The target is a putative PIN family toxin component of a toxin-antitoxin system from Anaerolineae.

Target sequence: MLKAVFDTNIFLRALINPRSRCGRLLDELATDYELVLSPPIIYEILEVLHRPKLRAKFLQITQLQIAQIITLFEQAKVVEPPELPSASRDPKDDKFLACAVHASADYLVSEDKDLLVLNPYQGIQICQPAEFINRLEAWRRENRV

Starting minibinder sequence: MKKYSSAEFEALAILMEIPIKYYDEEVEEFLEEFKKLMKRNNKKEYKDFKKKLEKYIKRKEAQ

Structure prediction before any mutation:
């Protein structure tokens, strides 16, 4: 099963539009990969979920959407990387690289060009949601009986 | 590979489920406390923290 680390914006986009590619990753595709998290990533997701600026945009975020994230987190692998590298242009993004490297993830999924420019990073594929979905769908076809 | 302890995950789930309309300075303090708990990673502290969250939710729902 493919292991993936998600940029925090994947969760945000899924909450904004559950029919988007990111929404599909948290719903119909959620069982096709193993999510990897770390404490810094968990905290950032919690912080984003509670941002005051999001209240006006997210009046319609449902408990079902939150339950989908909770279910994904329950199944997730949690790692504790020893130290964050200074590898990206934006130090906030170093936690995703550290998590992916420490867990030997197959993918780091992001739309952030500061992460994408590093692809491939120490054997990790850094790609956008569309490319990751294409890989998951190819995996399904290869494993059909 | 590490999975959440029961107390850790339950506290995390409650934090994620706090309705946006309850957001206030007390929620900000809970988030900061949880961040410190994740660094210490102590089961007893998560259980105590979960009890605080449950009391907060009950208080808000009663209003």

All structures and binding effects here are computed, so experiments might show something different.

How does predicted affinity respond to S6->R, at a serine in the binder's first helix that has no lasting contact with the target?

Result: Predicted affinity falls, and the starting design remains the running best. The variant cannot be placed reliably on the target, so its contacts offer no explanation.

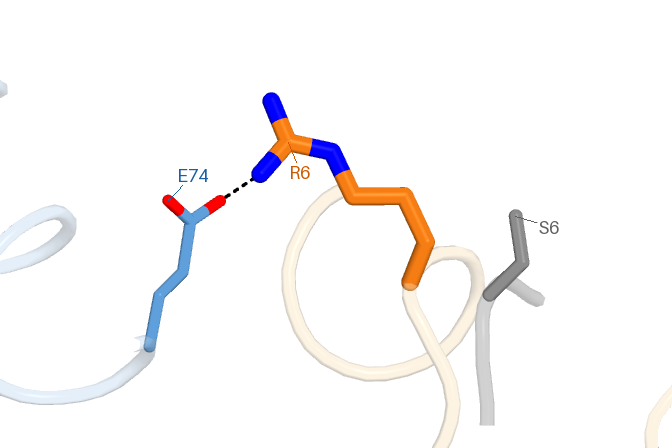
S6->R near target E74, with the old side chain gray, the new one orange and target residues blue. Only one of the repeated predictions is pictured each time, with dashes for its possible hydrogen bonds; the text goes by what most predictions agree on, which may be fewer bonds.

Does A13->L + D24->L make this a better binder? Binder A13, in the first helix, rests against target I70, while loop residue D24 has no regular partner.

Result: No, it is predicted to be far worse, with no dependable binding position. Leucine may crowd target I70, or losing aspartate may unsettle the loop; the pair cannot tell us which.

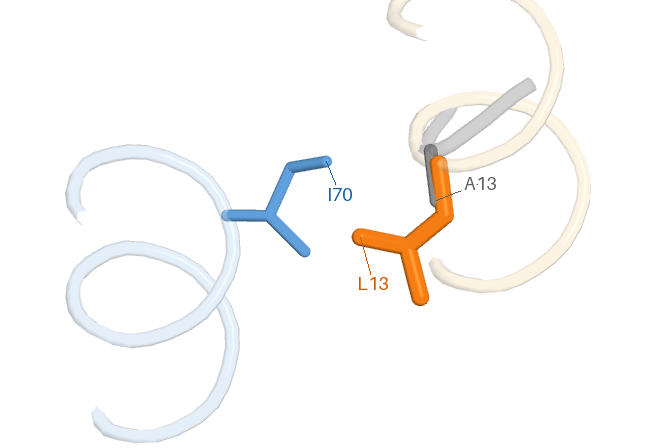
A13->L beside target I70, overlaid on the earlier design's pose.

Can you tell me what F9->H does to affinity? This first-helix phenylalanine lies against target I70, F73 and E74.

Result: It lowers predicted affinity sharply and leaves the pose uncertain. Histidine keeps a ring but is smaller and more polar, which probably suits the oily surface of target I70 and F73 poorly.

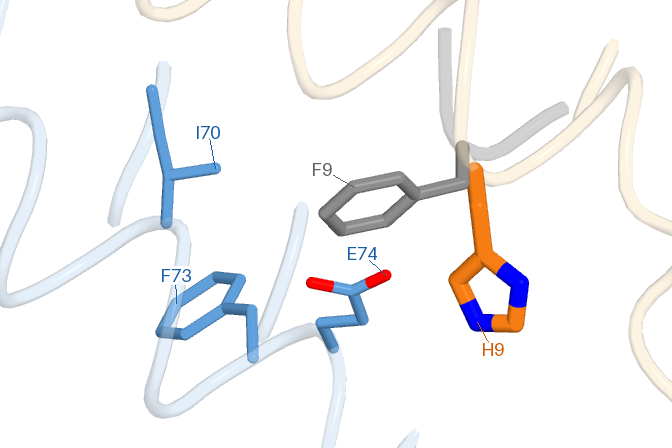
F9->H with target I70, F73 and E74, overlaid on the earlier design's pose.

How would F34->Y change the interaction, given that this residue in the binder's second helix touches target L46?

Result: It is expected to weaken it greatly, and no clear pose emerges. Tyrosine adds only a hydroxyl, so the site may lack either room or a hydrogen-bond partner for that group.

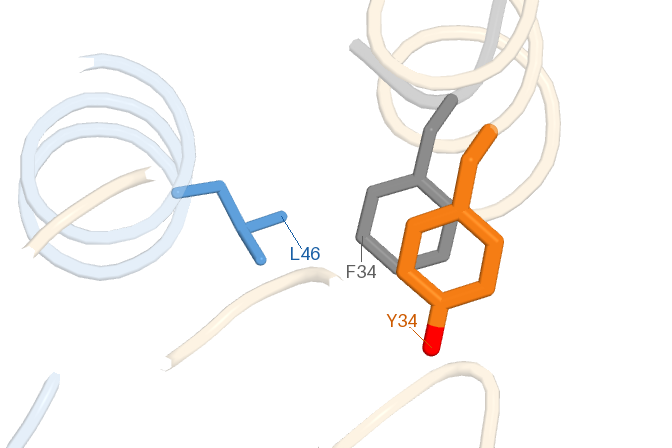
F34->Y beside target L46, overlaid on the earlier design's pose.

Should L31->E go into an affinity-maturation round? The leucine sits in the second helix, against target H50.

Result: No; it seems to undermine predicted binding badly, leaving no trustworthy placement. A charged side chain is costly to shield from water, and this position may need a nonpolar one.

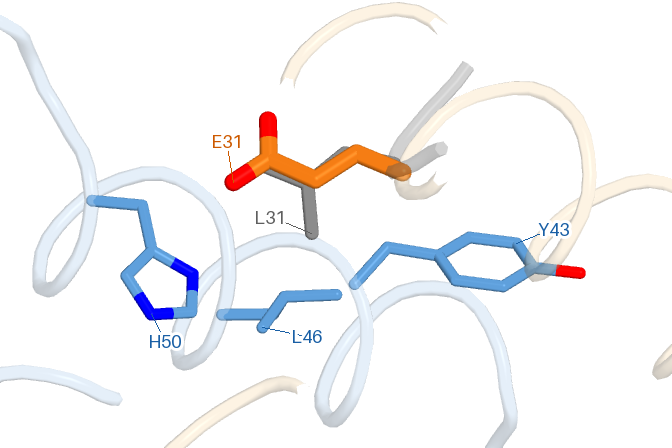
L31->E with target Y43, L46 and H50.

What is your verdict on Y23->P: a help, a hindrance, or neither? The tyrosine, in the loop between the binder's first two helices, contacts target H50 and P52.

Result: A large help to predicted binding, and this becomes the running best. The backbone of P23 hydrogen-bonds to target R55, and the binder shifts. Its Y4 and L12 reach target I70, and its S5 forms a backbone hydrogen bond to target E74, while its first two residues let go of target K77, V78 and V79. Proline may favor a useful loop shape, or removing the bulky ring may let the binder settle differently.

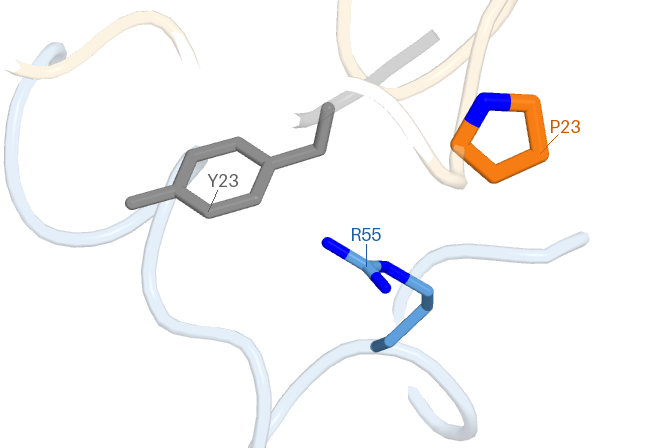
Y23->P near target R55, with the earlier binder overlaid on the variant's pose.

What happens to predicted affinity with L31->F + K35->R? In the second helix, L31 now touches target L46 and H50, and K35 leans on target Y43.

Result: Predicted affinity falls steeply, and the pose is unresolved. Both replacements keep the general chemistry but add bulk, suggesting a problem of fit, though neither is tested alone.

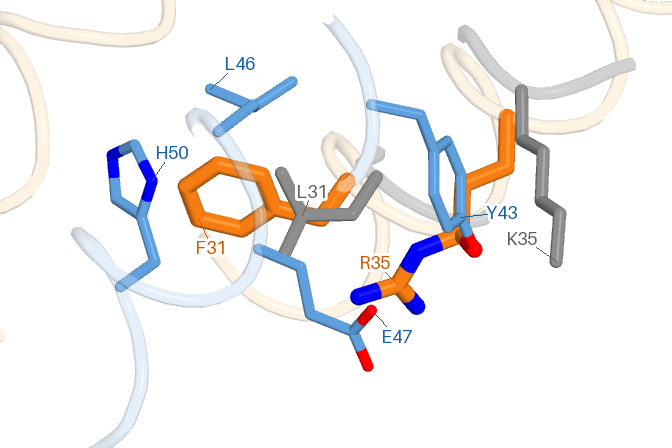
L31->F + K35->R with target Y43, L46, E47 and H50.

Does K2->I improve the binder? In the running best, this lysine in the N-terminal loop has no persistent target contact.

Result: Yes, predicted binding improves, and the change is carried forward. I2 settles against target A67, while binder E17 takes over from K21 against target Q63. A new nonpolar contact is a plausible source of the gain.

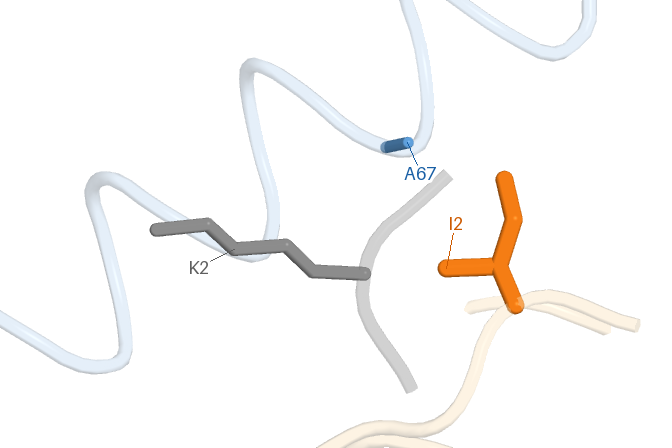
K2->I beside target A67, with the earlier binder overlaid on the variant's pose.

What does K21->N + V27->L do to affinity? K21 in the first helix only grazes target Q63, and V27 in the second just reaches target H50.

Result: It lowers predicted affinity greatly. L27 meets target H50 more fully, but N21 has no stable partner. The binder's N-terminus moves onto target K77, V78 and E80, while its Y4 leaves target A67, I70 and E74. This exchange of contacts does not reveal which change is responsible.

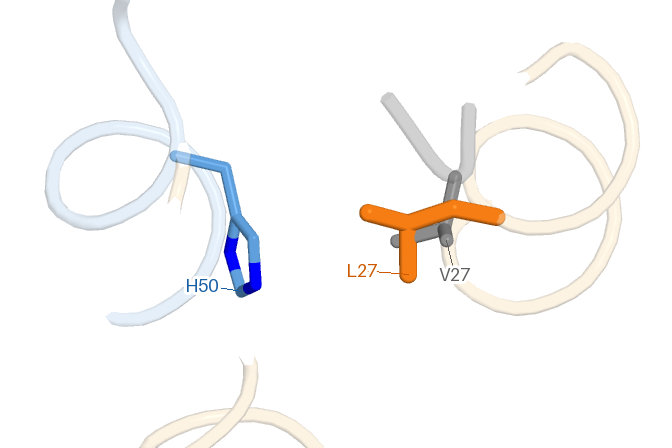
V27->L beside target H50.

How would K21->R alter the interaction, starting from the same lysine and its light touch on target Q63?

Result: It likely wouldn't change predicted binding, so the running best keeps lysine. R21 rests more fully on target Q63, and binder P19 gains contact with target R55. These additions apparently contribute little overall.

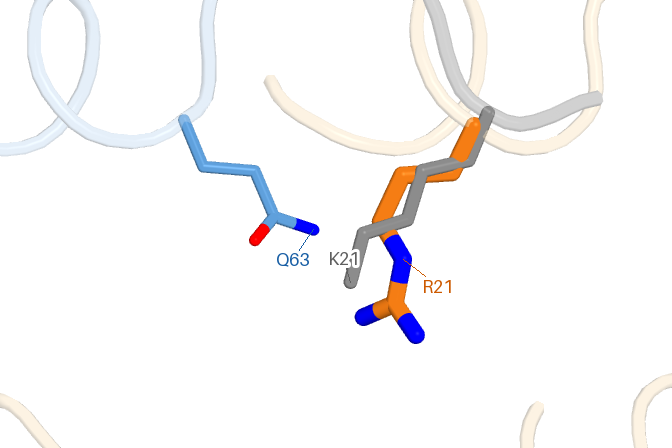
K21->R beside target Q63.

Does L12->W + E26->S belong in an affinity-maturation round? First-helix L12 nestles among target I42, L46, I70 and F73, while second-helix E26 brushes target P52 and R55.

Result: No; predicted binding suffers heavily. W12 keeps the same partners, and S26 has none that last. Binder Y4 trades target A67, I70 and E74 for V78, and binder I2 reaches target E80. Tryptophan may be too large for this hydrophobic patch, although losing the glutamate could also matter.

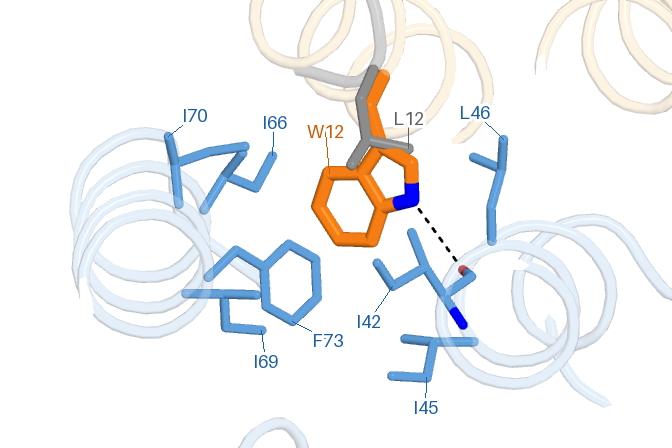
L12->W among target I42, I45, L46, I66, I69, I70 and F73.

Would you call I2->K + V27->P a help, a hindrance, or neither? Binder I2 sits on target A67, and V27 has only a glancing contact with target H50.

Result: Neither, really, in the prediction, and the running best stands. K2 skims target A67 and T71, while P27 lies against target H50. Since isoleucine earlier beat lysine at position 2, proline may be offsetting a loss there.

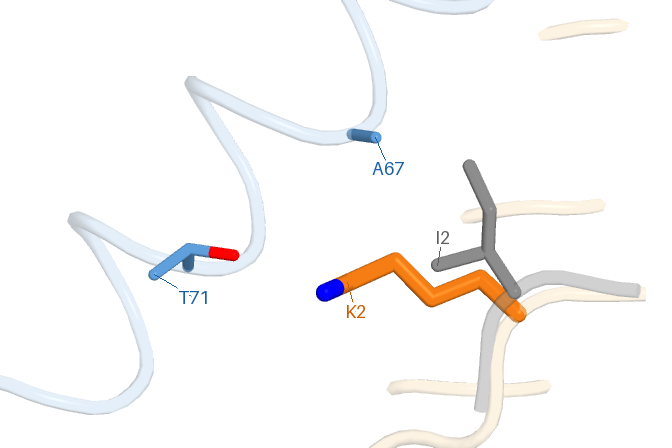
I2->K near target A67 and T71.

How does predicted affinity move with M1->Q + S6->R + P19->L + E25->K? Binder M1 and S6 lack steady partners, first-helix P19 touches target L49 and H50, and second-helix E25 has a backbone hydrogen bond to target R55.

Result: Predicted affinity rises, and all four changes join the running best. In a shifted pose, Q1 meets target K77, R6 forms a salt bridge with target E74, and K25 grazes target H50. L19 lies against target L46 and H50, with a backbone hydrogen bond to the latter. Binder I2 contacts target P39 and pairs backbones with target V78.

Leucine's nonpolar surface and the salt bridge may both help, but neither is isolated, and S6->R alone hurt the starting design. Binder Y4 again leaves target A67, I70 and E74, so that loss need not be harmful.

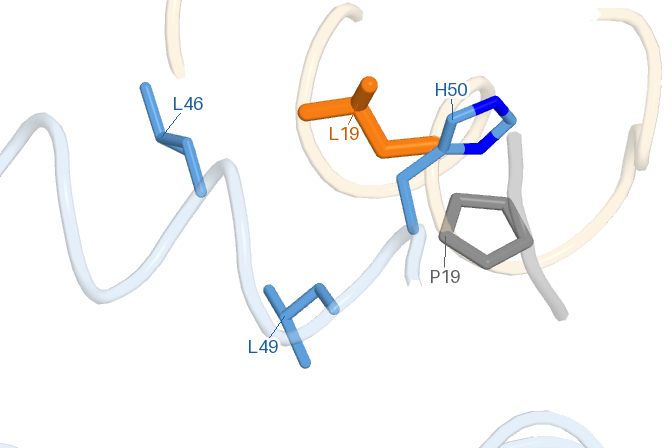
P19->L with target L46, L49 and H50.

Is the binder better with E8->A + K36->E? These residues belong to its first and second helices, respectively, and neither consistently touches the target.

Result: Yes, it is predicted to be better, and both changes are kept. Neither new residue engages the target. Binder L12 gains target F73, while binder M38 loses target P39. The contacts do not readily explain the gain; helix stability or a shift in charge distribution might.

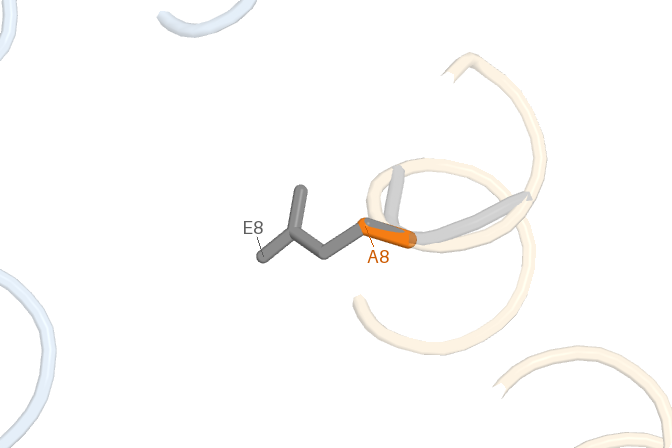
E8->A, with no target residue close enough to be drawn.

Can you say what P23->A does to affinity? The loop proline now rests against target R55.

Result: It leaves predicted affinity about the same, so proline stays. A23 only brushes target H50 and R55, but binder Y22 gains a backbone hydrogen bond to target R55, amid other contact exchanges. Alanine's adequacy suggests that the earlier gain here owed more to removing tyrosine than to proline's rigidity.

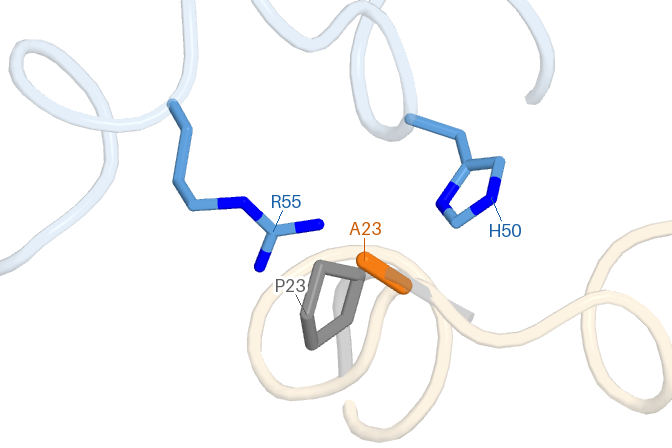
P23->A near target H50 and R55.

How would P23->E + K35->F affect the interaction? P23 touches target R55, while K35 lies on target Y43, shares a backbone hydrogen bond with it, and forms a salt bridge with target E47.

Result: It would weaken the modelled interaction severely, with no reliable pose. Phenylalanine cannot keep the salt bridge, which is a plausible cost, but glutamate in the loop may contribute too.

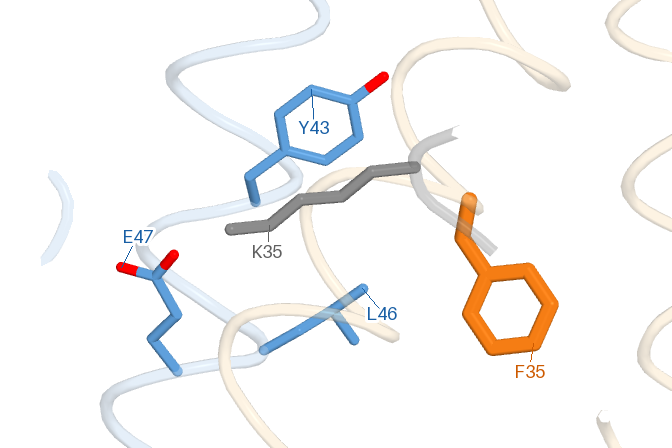
K35->F with target Y43, L46 and E47, overlaid on the earlier design's pose.

Should R6->Y + K21->V + D24->N + L31->V advance to affinity maturation? R6 has its salt bridge with target E74, K21 and D24 make backbone hydrogen bonds to target R55 and H50 respectively, and L31 contacts target L46 and E47.

Result: No; the set seems to weaken predicted binding. Y6 touches target E74 without the charge pairing, V21 loses contact, and N24 and V31 only graze target H50 and L46, respectively. Binder F9 and M16 also lose some nonpolar contacts. Gains at binder L15, L19 and M38 apparently fail to compensate, though no single change can be blamed.

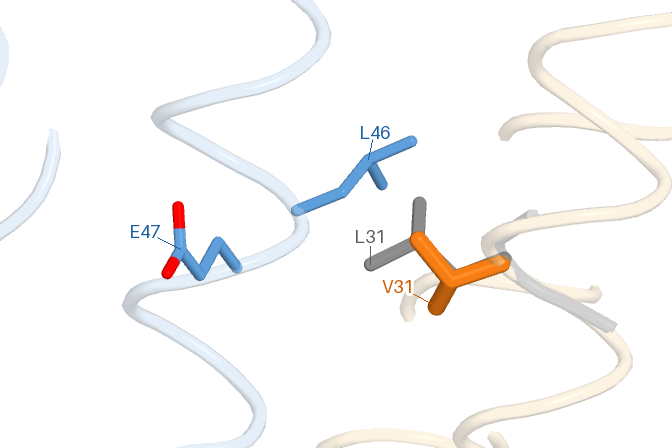
L31->V near target L46 and E47.

Could you give me your verdict on A13->E: a help, a hindrance, or neither? This first-helix alanine still sits against target I70.

Result: A major hindrance to predicted binding, leaving the pose in doubt. Glutamate brings bulk and charge to a nonpolar contact. Together with the earlier pair containing A13->L, this suggests that a small side chain fits best.

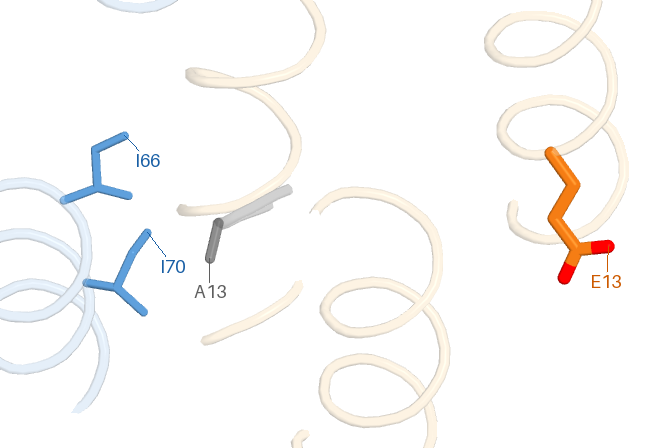
A13->E with target I66 and I70, overlaid on the earlier design's pose.

The overall best design carries M1->Q + K2->I + S6->R + E8->A + P19->L + Y23->P + E25->K + K36->E. It is predicted to bind far better than the start, with a confidently modelled interface.

Final sequence: QIKYSRAAFEALAILMEILIKYPDKEVEEFLEEFKELMKRNNKKEYKDFKKKLEKYIKRKEAQ

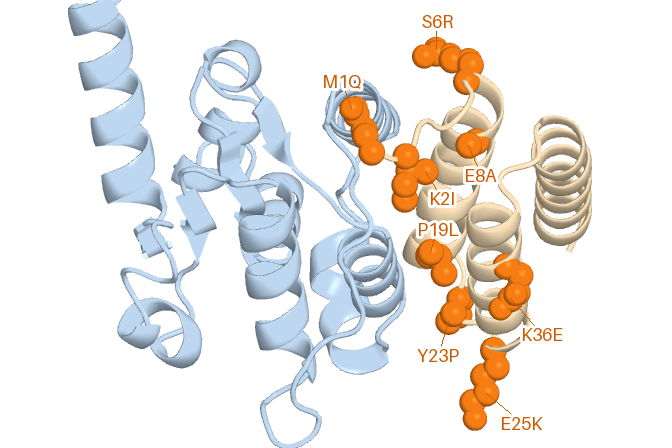
The whole final complex, with the target pale blue, the binder pale orange and side chains that differ from the start as orange spheres.

The predictions favor a binder whose first helix covers the target's hydrophobic surface at L46, L49, I66, I69, I70 and F73. On the binder, that means phenylalanine at 9, a small alanine at 13, and medium-sized nonpolar side chains at 12, 16, 19 and 20, although 16 and 20 are never varied. In the second helix they favor keeping L31 and F34, and in the connecting loop, proline or alanine at 23, near target R55.

Around this core, the favored design pairs the backbone of binder I2 with target V78, and the positive charges of binder R6 and K35 with target E74 and E47, though neither salt bridge has its value isolated. The predictions argue against polarity at binder position 9, negative charge at 13 or 31, and tyrosine at 23 or 34. Less certainly, since the evidence comes from paired changes, they also disfavor extra bulk at 12, 13, 31 and 35.